A binder for this site on a small secreted Fusarium protein must cover chemically unlike surfaces at once: a hydrophobic helix, strands bearing aromatic and polar side chains, and loops that mix glycine, asparagine and charged residues. It has to bury nonpolar surface without leaving polar groups short of partners.

The target sequence is: MHYTTILSTILSLAVATSANAAALNPRATRKANEFVSDNCAQGTASYEHNSGFINDVTMDDTSNSVYFAAGPWFYYDGKTENGGSCTGNLLGSWANDNDHPCVNLNQRGGDSRRIRCVRWNNGI

The starting design, an 87-residue minibinder, is: MKETIKEQIKALKIMIRAVKKVLKEKGISKKGLSLLKLLKDTLKANQNAYKKWDSWSESKQRKEFKALVNSFAIVLKLFKRYMKANA

The predicted pose of the binder on its target:
Amino acid sequence: MHYTTILSTILSLAVATSANAAALNPRATRKANEFVSDNCAQGTASYEHNSGFINDVTMDDTSNSVYFAAGPWFYYDGKTENGGSCTGNLLGSWANDNDHPCVNLNQRGGDSRRIRCVRWNNGI
Amino acid sequence: MKETIKEQIKALKIMIRAVKKVLKEKGISKKGLSLLKLLKDTLKANQNAYKKWDSWSESKQRKEFKALVNSFAIVLKLFKRYMKANA
Repeated sequence: MHYTTILSTILSLAVATSANAAALNPRATRKANEFVSDNCAQGTASYEHNSGFINDVTMDDTSNSVYFAAGPWFYYDGKTENGGSCTGNLLGSWANDNDHPCVNLNQRGGDSRRIRCVRWNNGI
Repeated sequence: MKETIKEQIKALKIMIRAVKKVLKEKGISKKGLSLLKLLKDTLKANQNAYKKWDSWSESKQRKEFKALVNSFAIVLKLFKRYMKANA
């Protein structure tokens, strides 16, 4: 009963230009693999995070790009603290099951805030 | 753009209240607490943008708006999935 009212209210706020990248595929292996290059260049891989169990991953200070798989991934400008979640401000997100994007950690379309932590969350 | 951010703030507050109610009534869960954090982080990002909006150039406004809308769409989908699973 209350959930129907809540859903109806939220649907009236939907934005027409929403991203179609909000794909949720819980069976794909999560990846958040770091590279020293800013474009995930072959031969510049540094830290691999390939697991169905990873959630919050601090980006090493020497890394300049990250390769994602199995969204959604959320980017933050603050590192994890004591085995906890990413901290700081939410900078952006990715959730496209059909692509494995390489993301530059230091800039994204003119946004120069550095991604310091990435967090997987599919809501289940 | 600024009005859409205001609407997203309203929706995020509603979603946070709903997730808190589920956690109270159906029990605390790691997935529910994780979604609650994400909703709160998203709310903070929208509130900061709303506060600073008029101080930003049009170029900055467009970039920030795109990021906020994309994150909101993802979070809304996650919220709907969570609420359905705990109906």

Binder helix 1 lies against the target's N-terminal helix, helix 2 meets the strands and C-terminal loop, and helix 3 reaches helix, strands and loops alike. Each mutant is compared with the incumbent, the best design so far, and all substitutions are in the binder. Every structure and binding effect described here is computed, not measured.

## Mutant 1: L78Q

L78, in helix 3, packs against target F74, N122 and G123. With glutamine in its place, the design is predicted to bind more weakly, and the starting design remains the incumbent. No reliable pose emerges. Glutamine is close to leucine in size, so the likely cost is a polar amide where a hydrocarbon meets the target's aromatic ring.

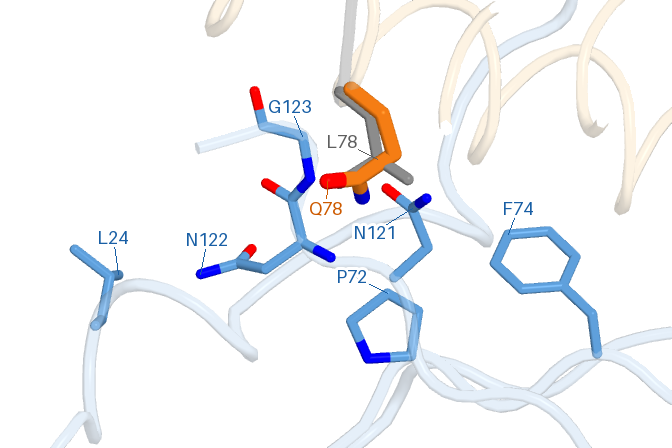
L78Q near target F74, N122 and G123, with the old side chain gray, the new one orange and target residues blue. Only one of the repeated predictions is pictured each time, with dashes for its possible hydrogen bonds; the text counts only contacts that most of the models share.

## Mutant 2: A11G

A11, in helix 1, only grazes target L13. Predicted binding is essentially unchanged, and the incumbent stays. Glycine keeps the same marginal contact, suggesting that the methyl group contributes little.

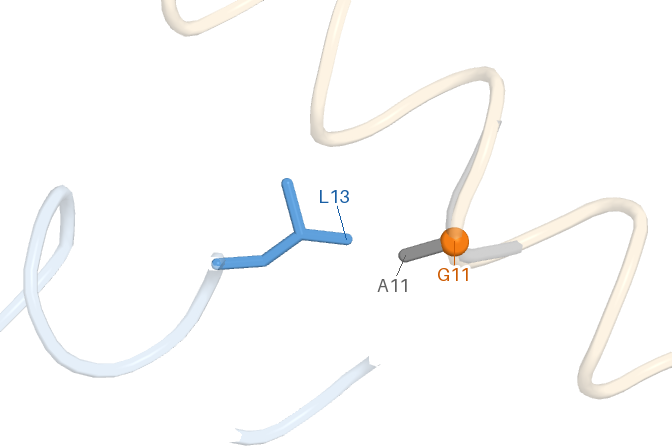
A11G beside target L13.

## Mutant 3: S34D + L78R + Y82F

S34, in helix 2, hydrogen-bonds to target R119 and N121. In helix 3, L78 rests on target F74 and the C-terminal loop, while Y82 brushes target G123. This mutant is expected to be a much weaker binder and is set aside. Its placement is uncertain, and the three effects cannot be separated, although a charge at position 78 is a plausible liability given the glutamine result.

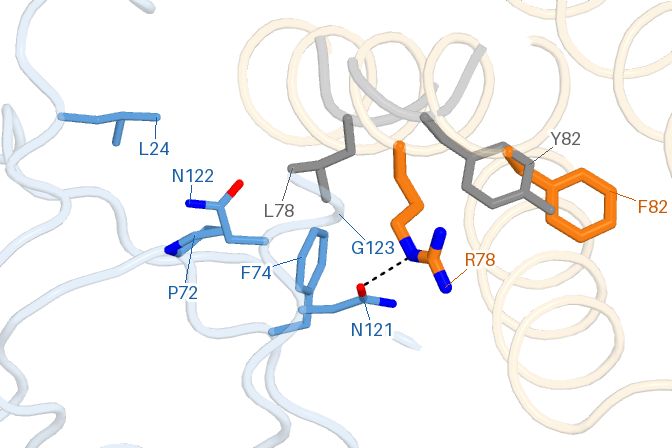
L78R and Y82F with target F74, N121, N122 and G123.

## Mutant 4: S34H

Here S34, the partner of target R119 and N121, changes alone. Histidine yields a design predicted to bind more weakly, so serine stays. There is no dependable pose to inspect, but an imidazole ring may be too bulky to reproduce the hydrogen bonds of a small hydroxyl.

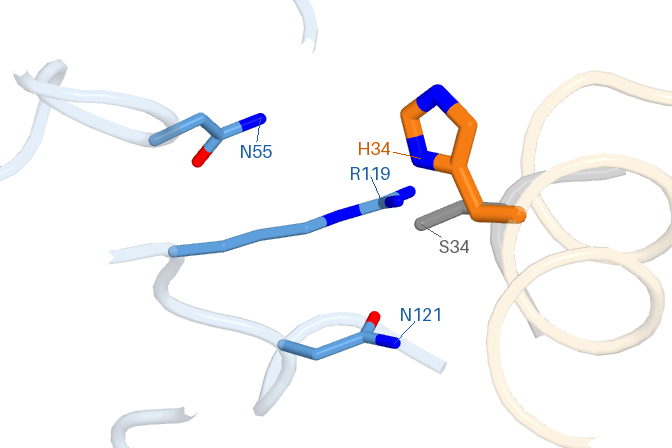
S34H among target N55, R119 and N121.

## Mutant 5: L78W

Tryptophan replaces the leucine that sits against target F74, N122 and G123. The mutant is predicted to bind far more weakly and is dropped. The complex cannot be modelled with confidence. Hydrophobicity alone appears insufficient, probably because the indole exceeds the space that leucine fills.

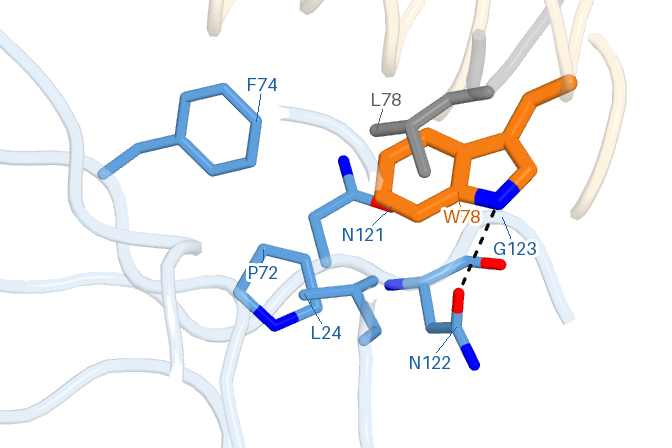
L78W with target L24, P72, F74 and N121 to G123.

## Mutant 6: S34Y + L38F

These substitutions lie a turn apart in helix 2, where S34 bonds to target R119 and N121 and L38 packs on target F74 and N121. A much weaker binder is expected, and neither is kept. No trustworthy pose results. Two larger rings could crowd the target surface, consistent with S34H, but the share of L38F is unknown.

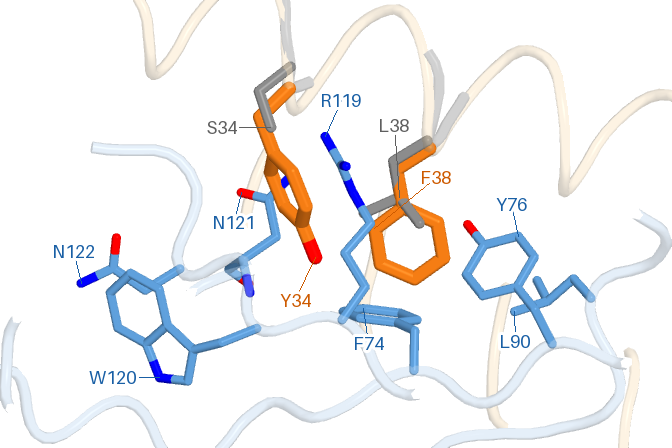
S34Y + L38F laid onto the earlier design's pose, near target F74, R119 and N121.

## Mutant 7: K21R + D41L

K21, in helix 1, has no persistent target contact, whereas D41, in helix 2, both packs against and hydrogen-bonds to target Y76. The pair is predicted to bind much more weakly, leaving the starting design in place. The pose is unresolved. Leucine cannot accept a hydrogen bond from tyrosine, which makes D41L the likelier cause, though it is not tested alone.

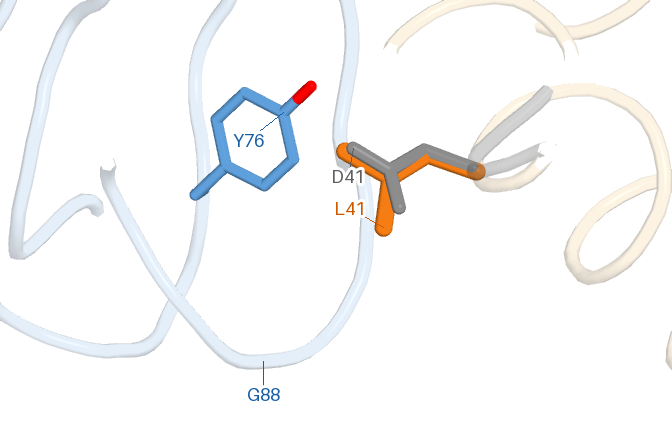
D41L laid onto the earlier design's pose, near target Y76 and G88.

## Mutant 8: E7M + S71I

E7, in helix 1, packs on target L13, and S71, in helix 3, hydrogen-bonds to target S93. The mutant is expected to be a stronger binder and becomes the incumbent.

M7 lightly touches target I6 and I10, while I71 packs on target L90 and G92. Binder D41 also gains contact with target L90, and binder N70 loses a hydrogen bond to target S93. Nonpolar burial around the target's L90 may outweigh the lost bonds, but methionine also suits the hydrophobic helix, and neither substitution can take sole credit.

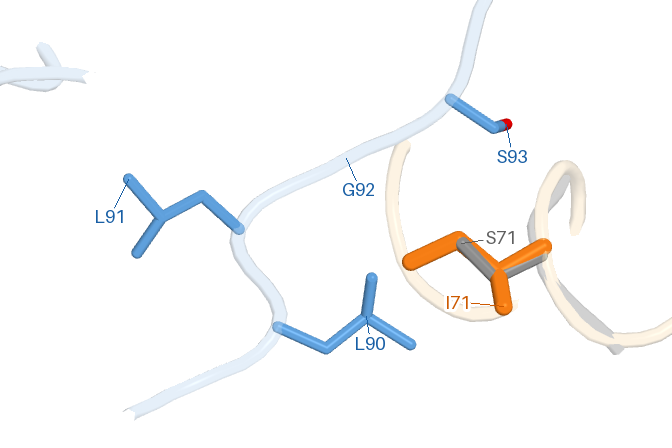
S71I against target L90, L91, G92 and S93.

## Mutant 9: Q8N

Q8, in helix 1, makes no lasting contact with the target. Shortening it to asparagine gives a design predicted to bind more tightly, which is carried forward. N8 makes no lasting contact either, so the contacts do not explain the gain.

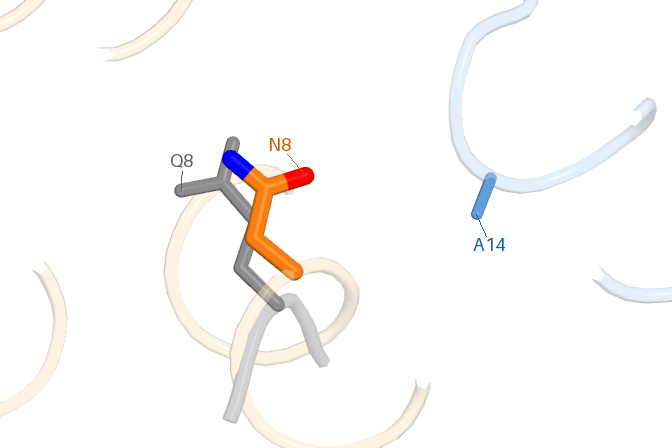
Q8N near target A14.

## Mutant 10: A73R + L78K

Both positions lie in helix 3. A73 has no steady partner, and the incumbent's L78 packs on target L24, F74 and N121 to G123. The result is expected to be a far weaker binder, and the incumbent stands.

R73 packs on target A19 and forms a salt bridge with target D97. K78 hydrogen-bonds to the backbone of target N121 and N122 and touches target I124, but leaves target L24 and F74. Binder R81 loses its hydrogen bonds to target N122. The new polar contacts apparently fail to repay these losses, though A73R may share the blame.

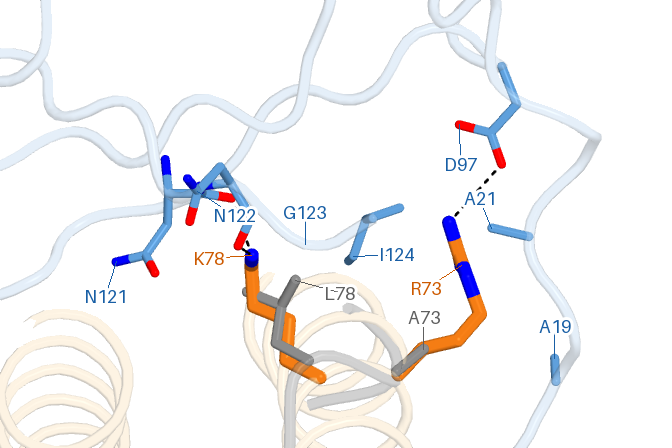
A73R + L78K with target A19, D97, N121, N122 and I124.

## Mutant 11: I71K

I71 packs against target L90 and G92. Lysine here is predicted to make the design bind much more weakly, so isoleucine is retained. No convincing pose is found. Burying a charge against this nonpolar patch is probably costly, which fits the earlier gain with isoleucine.

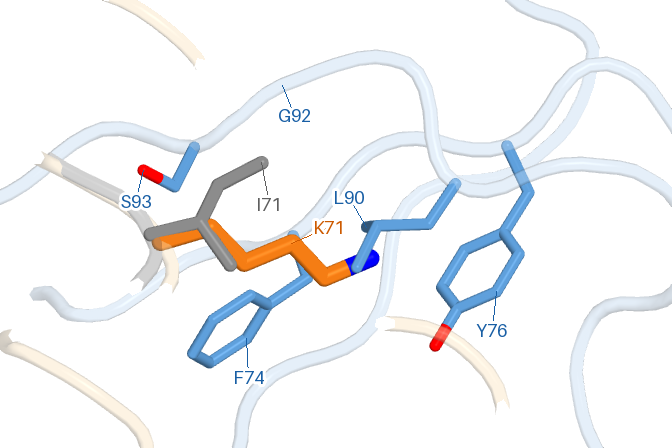
I71K laid onto the earlier design's pose, near target L90, G92 and S93.

## Mutant 12: I74V

Binder I74, in helix 3, contacts target A22, P72 and F74. The valine mutant is expected to be a weaker binder and is not adopted. V74 keeps target P72 and F74 but no longer reaches A22. Elsewhere, binder V69 gains contact with target T17, and binder K63 loses its hydrogen bond to the backbone of target G109. The shorter side chain probably fills the space less well.

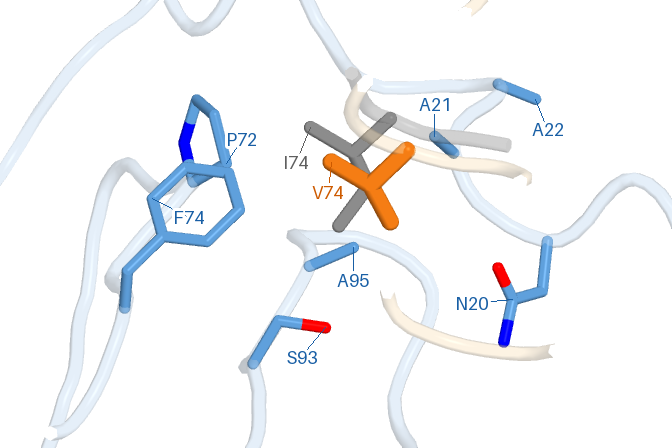
I74V with target A22, P72 and F74.

## Mutant 13: N8Q + L78H

N8, which has no steady contact, reverts to glutamine, and histidine replaces the leucine on target L24, F74 and the C-terminal loop. This combination is predicted to bind far more weakly and is discarded.

Q8 just grazes target T17. H78 stays on the loop and hydrogen-bonds to the backbone of target N121, but loses target L24 and F74. Binder R81 loses a hydrogen bond to target N122, while binder A11 and L76 gain packing on the target helix. Lost hydrophobic contact at 78 is again a likely cause, compounded by undoing the favorable Q8N.

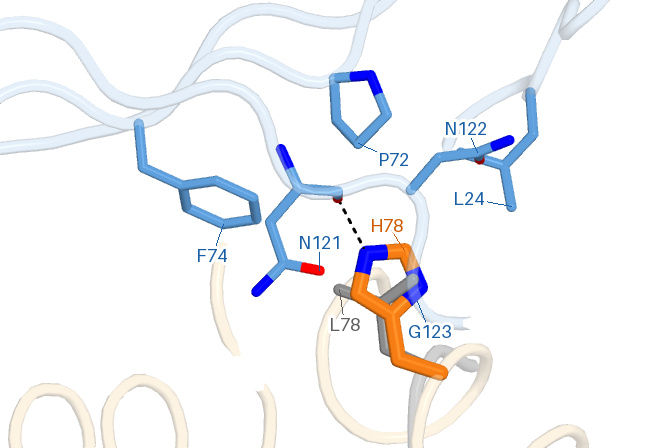
L78H with target L24, F74, N121, N122 and G123.

## Mutant 14: K60F + K63E

Early in helix 3, K60 has no stable contact, while K63 packs on target G109 and hydrogen-bonds to its backbone. The double mutant is predicted to bind more tightly and takes over as incumbent.

F60 packs on target D111 and R113, and E63 keeps the packing on target G109 without the hydrogen bond. Binder K77 gains contact with target A21, and binder K37 sits close to the like-charged target R119. Added aromatic packing and less positive charge near the target's R108 and R113 could both help, but their effects are not separated.

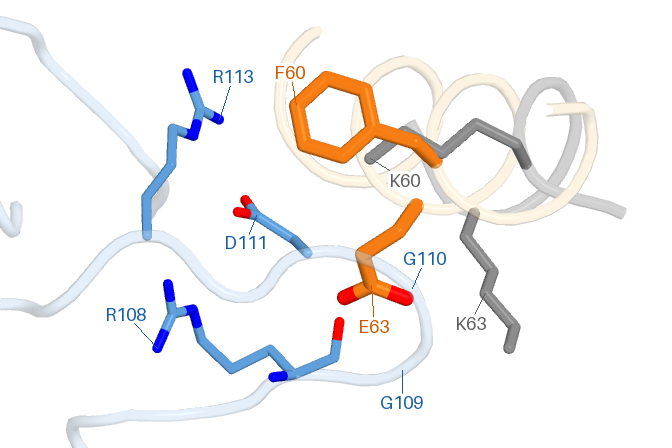
K60F + K63E along target R108 to D111 and R113.

## Mutant 15: E3G + K31E + T42S

E3, in helix 1, has no steady target contact. In helix 2, K31 packs on target I124 and T42 lightly touches target L90. A stronger binder is expected, and all three substitutions are carried forward.

G3 makes no steady contact, E31 only brushes target G123, and S42 still grazes target L90. Binder K77 loses its contact with target A21, and the close approach of binder K37 to target R119 disappears. Relief of that repulsion may contribute, but the contacts offer no clear explanation.

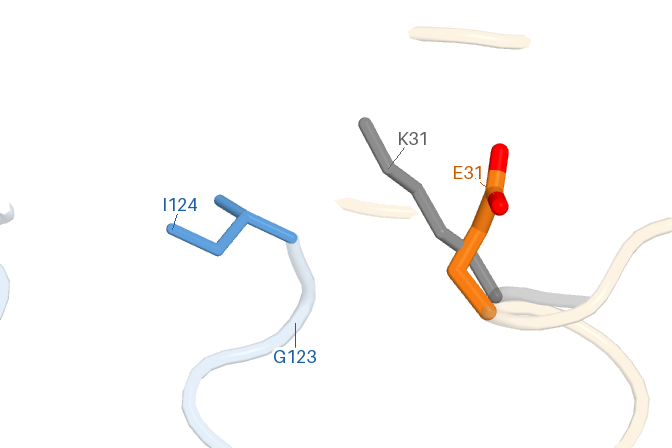
K31E near target G123 and I124.

## Mutant 16: D41G + M83E

D41 hydrogen-bonds to target Y76 and packs on target Y76 and L90, while M83, late in helix 3, packs on target Y3. The mutant is predicted to bind much more weakly, and the incumbent is unchanged. No pose is dependable. As with D41L, the partner for the target's Y76 is removed, although glycine may also loosen helix 2 and E83 puts a charge at an aromatic contact.

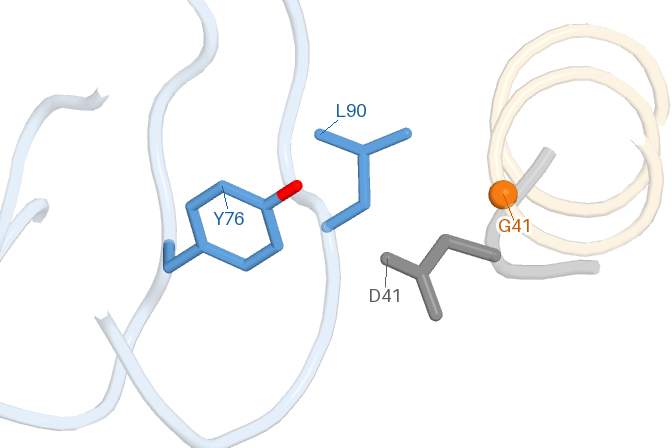
D41G near target Y76 and L90.

## What the target wants

The best design is mutant 15, which carries E3G + E7M + Q8N + K31E + T42S + K60F + K63E + S71I. It has a confidently modelled interface and is predicted to bind far more tightly than the starting design.

Its sequence is: MKGTIKMNIKALKIMIRAVKKVLKEKGISKEGLSLLKLLKDSLKANQNAYKKWDSWSESFQREEFKALVNIFAIVLKLFKRYMKANA

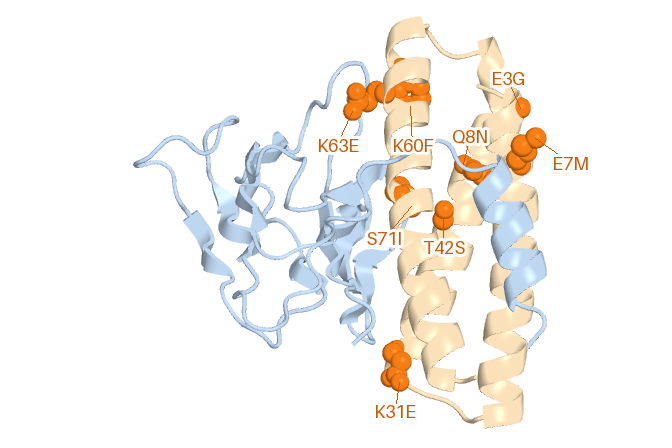
The final complex, with the target pale blue, the binder pale orange and side chains that differ from the start as orange spheres.

The predictions favor medium-sized aliphatic side chains along binder helix 3: isoleucine at 71 against target L90 and G92, isoleucine at 74 against target P72 and F74, and leucine at 78 beside the C-terminal loop. Lysine at 71, valine at 74, and polar, charged or oversized residues at 78 are best avoided, even where they add hydrogen bonds.

On helix 2, they favor a small hydroxyl at 34 for target R119 and N121 and, on evidence from paired substitutions only, aspartate at 41 for target Y76. Bulky rings at 34 are disfavored.

Near the target's R108 to R113 segment, F60 and E63 together are preferred to lysines, alongside the salt bridge from binder E64 to target R113. Binder M7, A11, I14 and M83 give the target's helix nonpolar cover, though their individual value is unestablished. The predicted gains from Q8N and E3G + K31E + T42S lack a clear structural basis and offer no general rule.